# Substitutions in a nanobody designed against ribosomal protein S19e

The nanobody covered a largely helical surface of 30S ribosomal protein S19e, together with adjoining loop residues. All structures, and the effect of every sequence change, were inferred from computational prediction rather than measured.

Target sequence: MFKIMDNKVYGIPKATILKKLKRRGKWGGAHTSLNKLTSGIPKHLRGKAKDITKDLIREGLLLSKPTSYGLEVSLNPKRRKEIDEIIHEYLSKE

Starting nanobody sequence: DVQLQESGGGLVQAGGSLRLSCAASGSSDGLRRAGWWRQAPGKEREFVARIINGRNTYLADSVKGRFTISIDSAENTLALQMNRLKPEDTAVYYCFAEDSGSYWGQGTQVTVSS

Here is the predicted structure of the unmutated complex.
Amino acid sequence: MFKIMDNKVYGIPKATILKKLKRRGKWGGAHTSLNKLTSGIPKHLRGKAKDITKDLIREGLLLSKPTSYGLEVSLNPKRRKEIDEIIHEYLSKE
Amino acid sequence: DVQLQESGGGLVQAGGSLRLSCAASGSSDGLRRAGWWRQAPGKEREFVARIINGRNTYLADSVKGRFTISIDSAENTLALQMNRLKPEDTAVYYCFAEDSGSYWGQGTQVTVSS
Repeated sequence: MFKIMDNKVYGIPKATILKKLKRRGKWGGAHTSLNKLTSGIPKHLRGKAKDITKDLIREGLLLSKPTSYGLEVSLNPKRRKEIDEIIHEYLSKE
Repeated sequence: DVQLQESGGGLVQAGGSLRLSCAASGSSDGLRRAGWWRQAPGKEREFVARIINGRNTYLADSVKGRFTISIDSAENTLALQMNRLKPEDTAVYYCFAEDSGSYWGQGTQVTVSS
């Protein structure tokens, strides 16, 4: 069953995660852990970080690499234009 | 509040075409960052397409070349044109806005028979 989602909450955290990965140069093979991503996310949004990351992987915006210590992610370089557009459009209204 | 109402679903034979619409009412600009997800029974929801700023479109790999997303700004509606439909496209289709609020209708059922 499809759950109701607050797009305002999800839109801003999606763009924040993408921007953080972009600022750290995490493209393609340059992975980072989910734990490092949450350190800069507003506290009230951290509890949703795993779900948001899974949505970004489903959308093809993130690549994932499972490890024995958890999931690592990177930006999909084939989607650079879409990623840049999301960052610009969602965060320019803050 | 922005309210979204999906329409245009139905039963269609494989290889056929269908056009879904999503009408937005309430706040102006509810469709500037909008898209479609779908969910088949027993499966997780799947991203289908997104349009940003009324013109930059992004589609899932599974539908590229077959589906087109667009906005009719005069009608304030989001459209999904679906061509060369396959049974695997069978799902309830939901439109979304990623702006100031969240909402959905019941979705619209698309059933593709072989």

Residues are numbered sequentially along each chain, not by an antibody scheme. Every substitution was made in the binder, starting from the best design so far, termed the incumbent.

## 1. N56->G

N56->G in CDR2 gave a predicted loss. Neither the starting design nor the variant could be placed reliably on the target, so no contact explained the result.

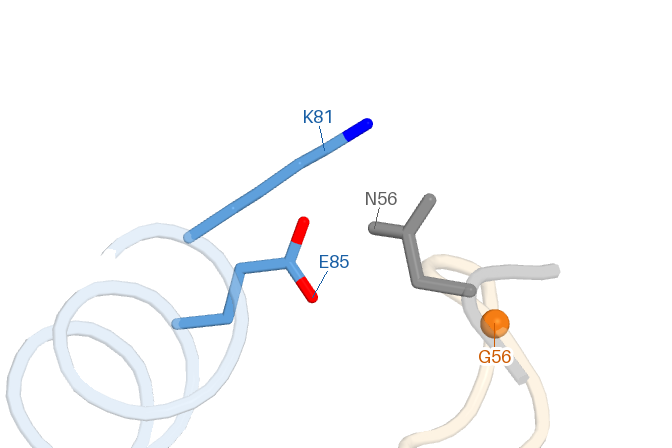
N56->G with target K81 and E85, showing the old side chain in gray, the new residue in orange and target residues in blue. These views use one predicted model apiece and draw its polar contacts as dashes; the text goes by what most predictions agree on, which may be fewer bonds.

## 2. E98->Q/S102->N

The CDR3 pair E98->Q/S102->N was predicted to be deleterious. It removed a negative charge and exchanged a small hydroxyl side chain for an amide. The binding mode remained uncertain, and neither substitution could be blamed individually.

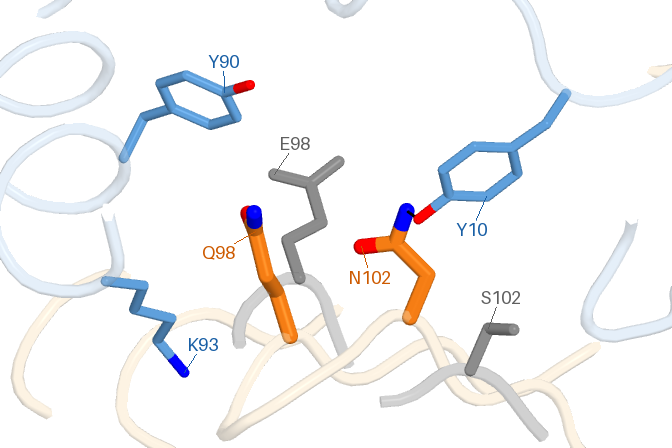
E98->Q/S102->N with target Y10, Y90 and K93, the old binder overlaid on the new pose.

## 3. D99->H

D99->H in CDR3 was predicted to be roughly neutral. Replacing the carboxylate with an imidazole left the binder's placement unresolved, and the starting design remained the incumbent.

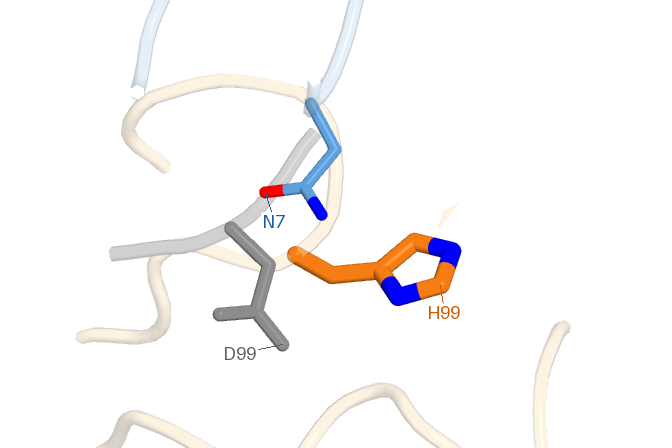
D99->H with target N7, the old binder overlaid on the new pose.

## 4. Y58->K

With Y58->K in CDR2, the modelled interface deteriorated. An aromatic ring gave way to a flexible, positively charged chain, but neither residue had dependable contacts from which to infer a cause.

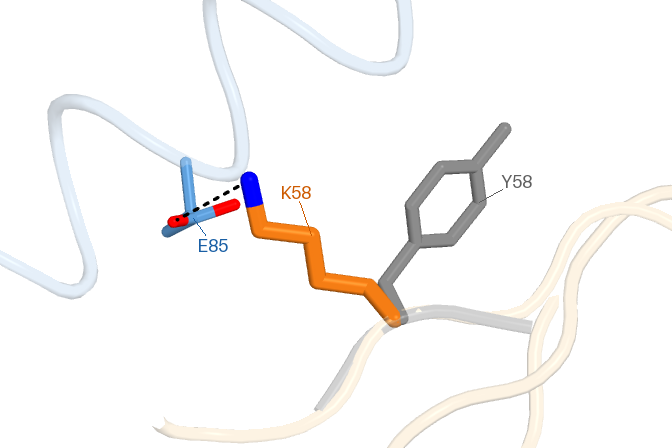
Y58->K with target E85, the old binder overlaid on the new pose.

## 5. S100->W

A predicted loss followed S100->W in CDR3. Although tryptophan offers far more surface for burial than serine, it brought no well-defined binding mode.

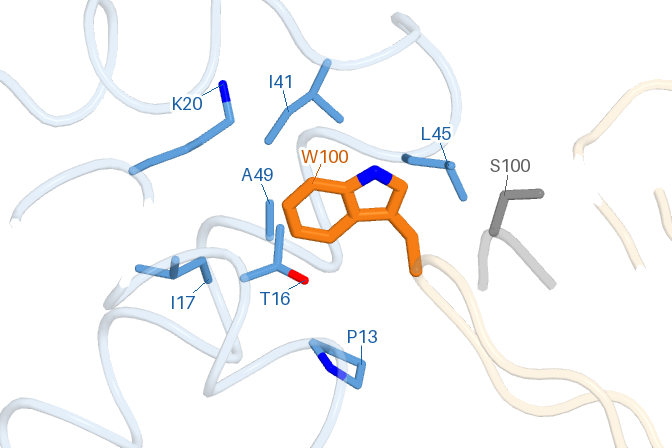
S100->W with target P13, T16, I17, K20 and neighbours, the old binder overlaid on the new pose.

## 6. S102->T

S102->T in CDR3 produced a predicted gain, and this variant became the incumbent. The binder now adopted a defined orientation, in which T102 formed a main-chain hydrogen bond with the backbone of target K8 and rested against target Y10. Serine has the same backbone groups, so the benefit probably came from threonine's extra methyl, which can cover an aromatic ring and favor an extended conformation suited to backbone pairing.

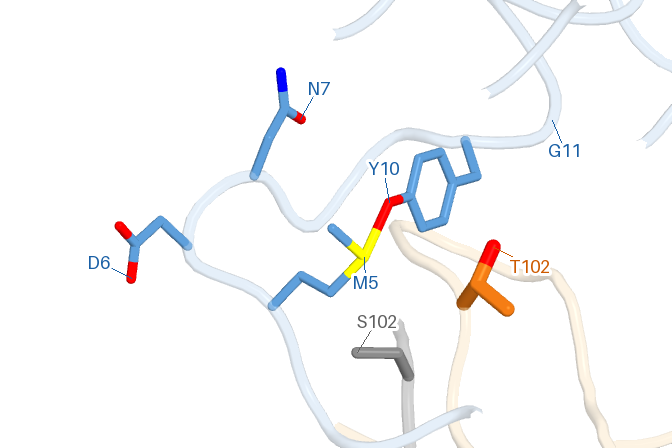
S102->T with target M5, D6, N7, Y10 and G11.

## 7. R50->D

R50->D in CDR2 was predicted to be strongly deleterious. Binder R50 had formed salt bridges with target E59 and E82, despite lying near the positive target K14. With aspartate, the orientation was no longer reliable. A short, negative side chain facing those glutamates presumably turned attraction into repulsion.

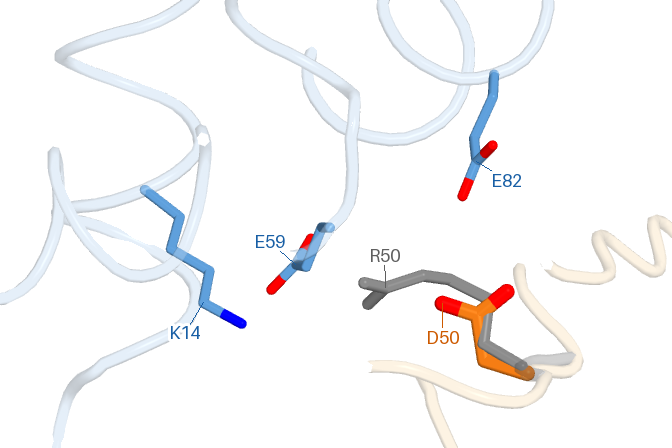
R50->D with target K14, E59 and E82, the variant overlaid on the earlier pose.

## 8. R33->W/Y58->N

Combining R33->W/Y58->N caused a large predicted loss and left the placement uncertain. In CDR1, R33 had lain against target E89 and Y90 and formed a salt bridge with E89, although target K93 was close. In CDR2, Y58 had covered target E82 and E85 and hydrogen-bonded to E85. Losing either the arginine's charge or the tyrosine's reach could have been responsible.

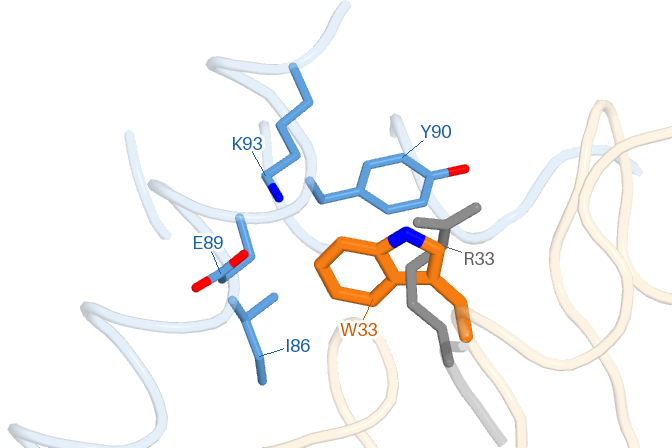
R33->W with target I86, E89, Y90 and K93.

## 9. R32->Y

After R32->Y in CDR1, the modelled interface deteriorated sharply. Binder R32 had met target E89 through both packing and a salt bridge, whereas the tyrosine variant lacked a credible binding mode. A neutral ring apparently could not replace a positive charge beside this glutamate.

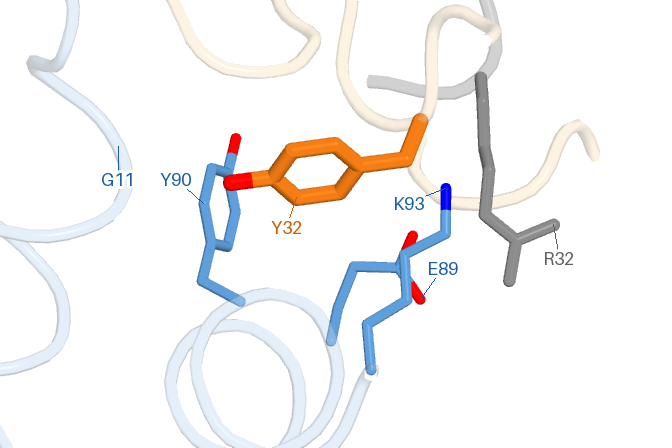
R32->Y with target G11, E89, Y90 and K93, the variant overlaid on the earlier pose.

## 10. D29->E/I52->L

D29->E/I52->L yielded a large predicted gain, and both substitutions joined T102 in the incumbent. Position 29 in CDR1 made no consistent target contact as either acid. In CDR2, I52 had contacted target E85, I86 and E89, while L52 kept E85 and I86. Elsewhere, binder W104 came to rest against target M5.

These modest changes did not explain the size of the gain. Leucine branches farther from the backbone and may have fitted the helix better, but its effect was not separated from that of E29.

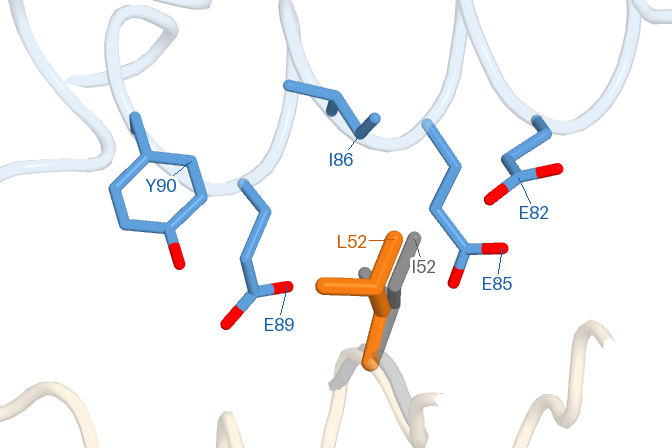
I52->L with target E82, E85, I86, E89 and Y90.

## 11. L52->N

L52->N was predicted to be highly deleterious. Leucine's packing against target E85 and I86 gave way to an unresolved complex. Asparagine is similar in size but polar, suggesting that this position needed a hydrocarbon surface against target I86 and the aliphatic part of E85.

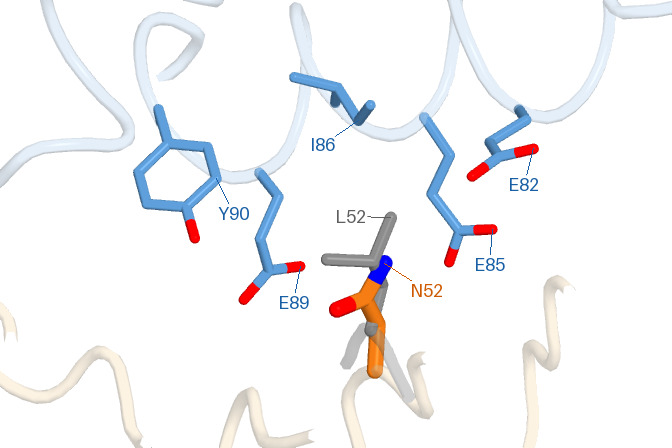
L52->N with target E82, E85, I86, E89 and Y90, the variant overlaid on the earlier pose.

## 12. Y58->A

Y58->A resulted in a large predicted loss. Tyrosine's packing against target E82 and E85 and its hydrogen bond to E85 disappeared, and alanine only grazed target R79. The binder shifted, with its R33 leaving target E89 and Y90 for a salt bridge with target E59, near the positive K14 and R79. The tyrosine therefore seemed to help position the whole interface.

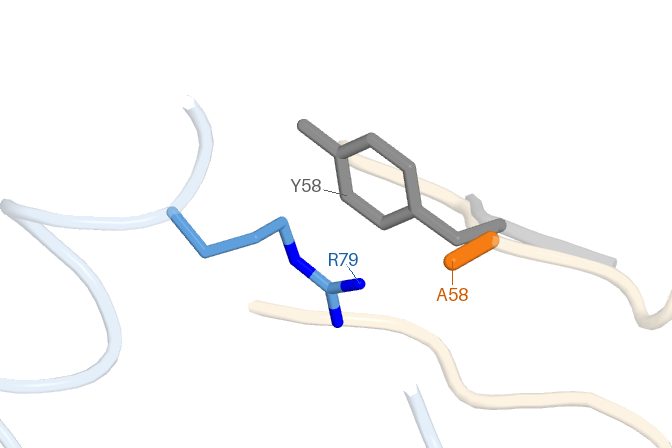
Y58->A with target R79, the old binder overlaid on the new pose.

## 13. Y58->N

The modelled interface deteriorated greatly with Y58->N alone. In place of tyrosine's contacts with target E82 and E85, asparagine hydrogen-bonded to the target E59 backbone and to R79, against which it also packed. In the shifted complex, binder R33 lost target Y90 and binder L52 lost target I86. Binder E98 gained a salt bridge with target K14, but binder D99 approached the like charge of target E89. The new polar contacts evidently did not compensate for the displacement.

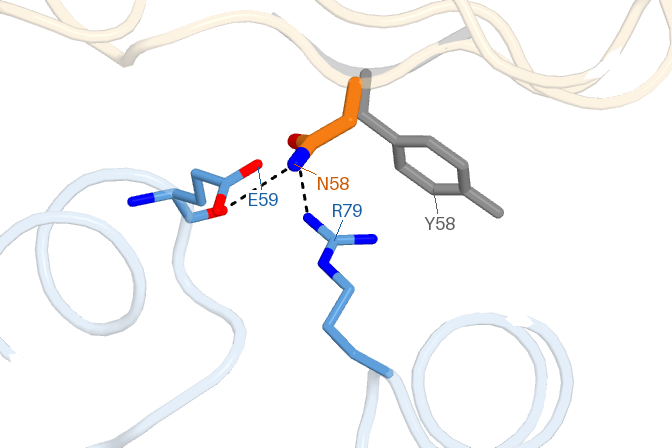
Y58->N with target E59 and R79, the old binder overlaid on the new pose.

## 14. Y58->M/D99->F

Y58->M/D99->F was predicted to be strongly deleterious. Methionine did not reproduce tyrosine's contacts and merely brushed target E59, G60 and R79. Position 99 exchanged a marginal contact with target V9 for one with E89. The binder moved again, its E98 pairing with target K14 while its R33 lost target E89 and Y90. The resemblance to variants 12 and 13 implicated the missing tyrosine, although F99 may have contributed.

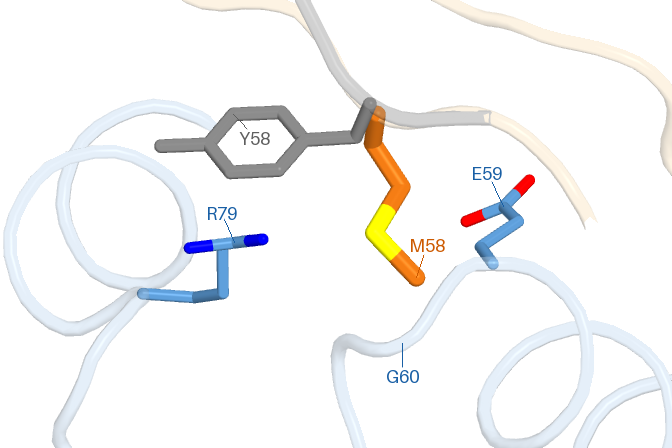
Y58->M with target E59, G60 and R79, the old binder overlaid on the new pose.

## 15. R50->K/L52->D

R50->K/L52->D led to a large predicted loss, with no dependable orientation. Lysine kept the charge but lacked the broad guanidinium group that had bridged target E59 and E82. Aspartate put a negative charge where leucine had met target E85 and I86. Either change could have disrupted the interface, so tolerance of lysine alone remained unknown.

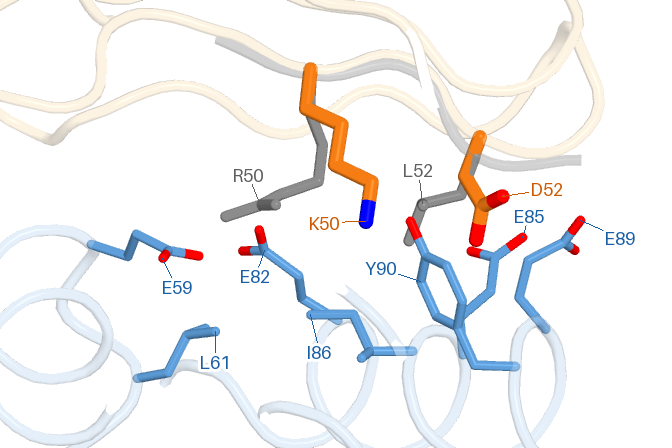
R50->K/L52->D with target E59, E82, E85, I86 and neighbours, the variant overlaid on the earlier pose.

## 16. Y58->R

With Y58->R, the modelled interface deteriorated severely. Arginine could in principle have paired with target E82 or E85, which tyrosine had contacted, yet the variant could not be placed reliably. Together with the earlier loss for lysine, this suggested that a rigid ring bearing a hydroxyl suited the position better than a complementary charge.

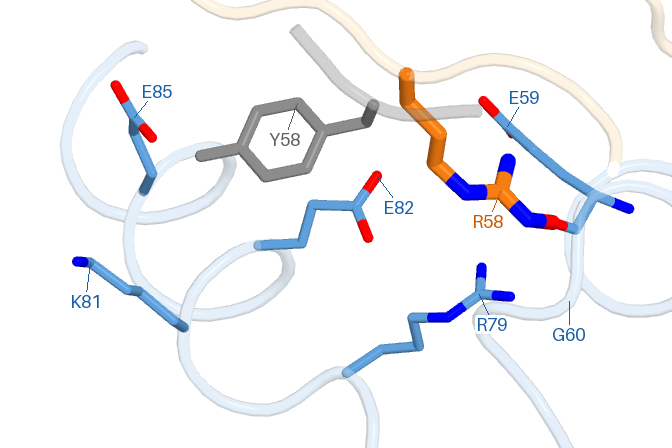
Y58->R with target E59, G60, R79, K81, E82 and E85.

## 17. G101->A

G101->A in CDR3 was predicted to be beneficial and was carried forward. Glycine had only skimmed target N7, K8 and V9, whereas alanine packed against K8. Binder E98 gained contact with target V9, and binder R45 with target R58, while binder Q39, R45 and Y94 lost target F2. The added methyl may have filled a small gap or stiffened the loop beside T102.

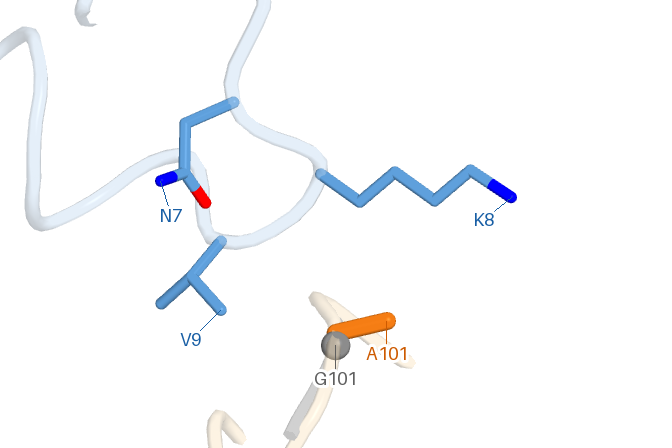
G101->A with target N7, K8 and V9.

## The final design and the target's preferences

Variant 17 was the best design overall. It carried D29->E/I52->L/G101->A/S102->T and showed a large predicted gain over the start, with a confidently modelled interface.

Final sequence: DVQLQESGGGLVQAGGSLRLSCAASGSSEGLRRAGWWRQAPGKEREFVARILNGRNTYLADSVKGRFTISIDSAENTLALQMNRLKPEDTAVYYCFAEDSATYWGQGTQVTVSS

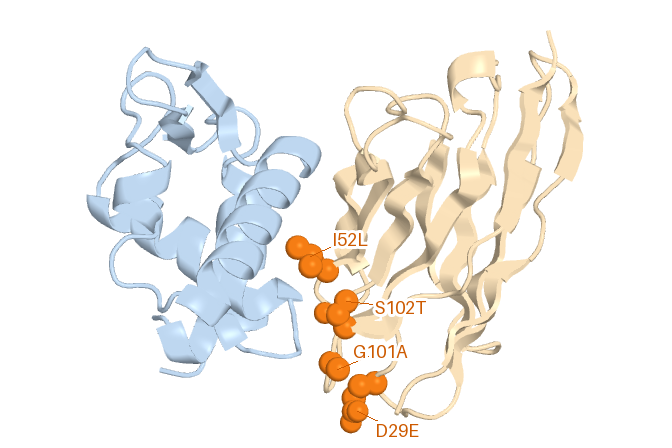
The final complex, with the target in pale blue, the binder in pale orange and side chains that differ from the start as orange spheres.

On the target's acidic helices, the predictions favored arginines, with binder R50 bridging target E59 and E82, and binder R32 and R33 pairing with target E89. R33 was never varied alone. The same surface called for a hydrophobic side chain at binder position 52, against target I86, and for tyrosine at position 58, over target E82 and E85. Binder N56 added a hydrogen bond to target E85.

Along the target's N-terminal segment, the predictions favored small, methyl-bearing CDR3 residues, with A101 against target K8 and T102 pairing with the target backbone while contacting Y10. Binder E98 hydrogen-bonded to target Y90 and the backbone of Y10 and G11. The framework contributed untested contacts: W37 and F47 lay against target E59, while binder E44, R45 and D61 formed salt bridges with target R58, D55 and R79, respectively.

The predictions argued against removing the positive charge at binder positions 32 or 50, making position 52 polar, or replacing Y58, even with a residue whose charge complemented the target.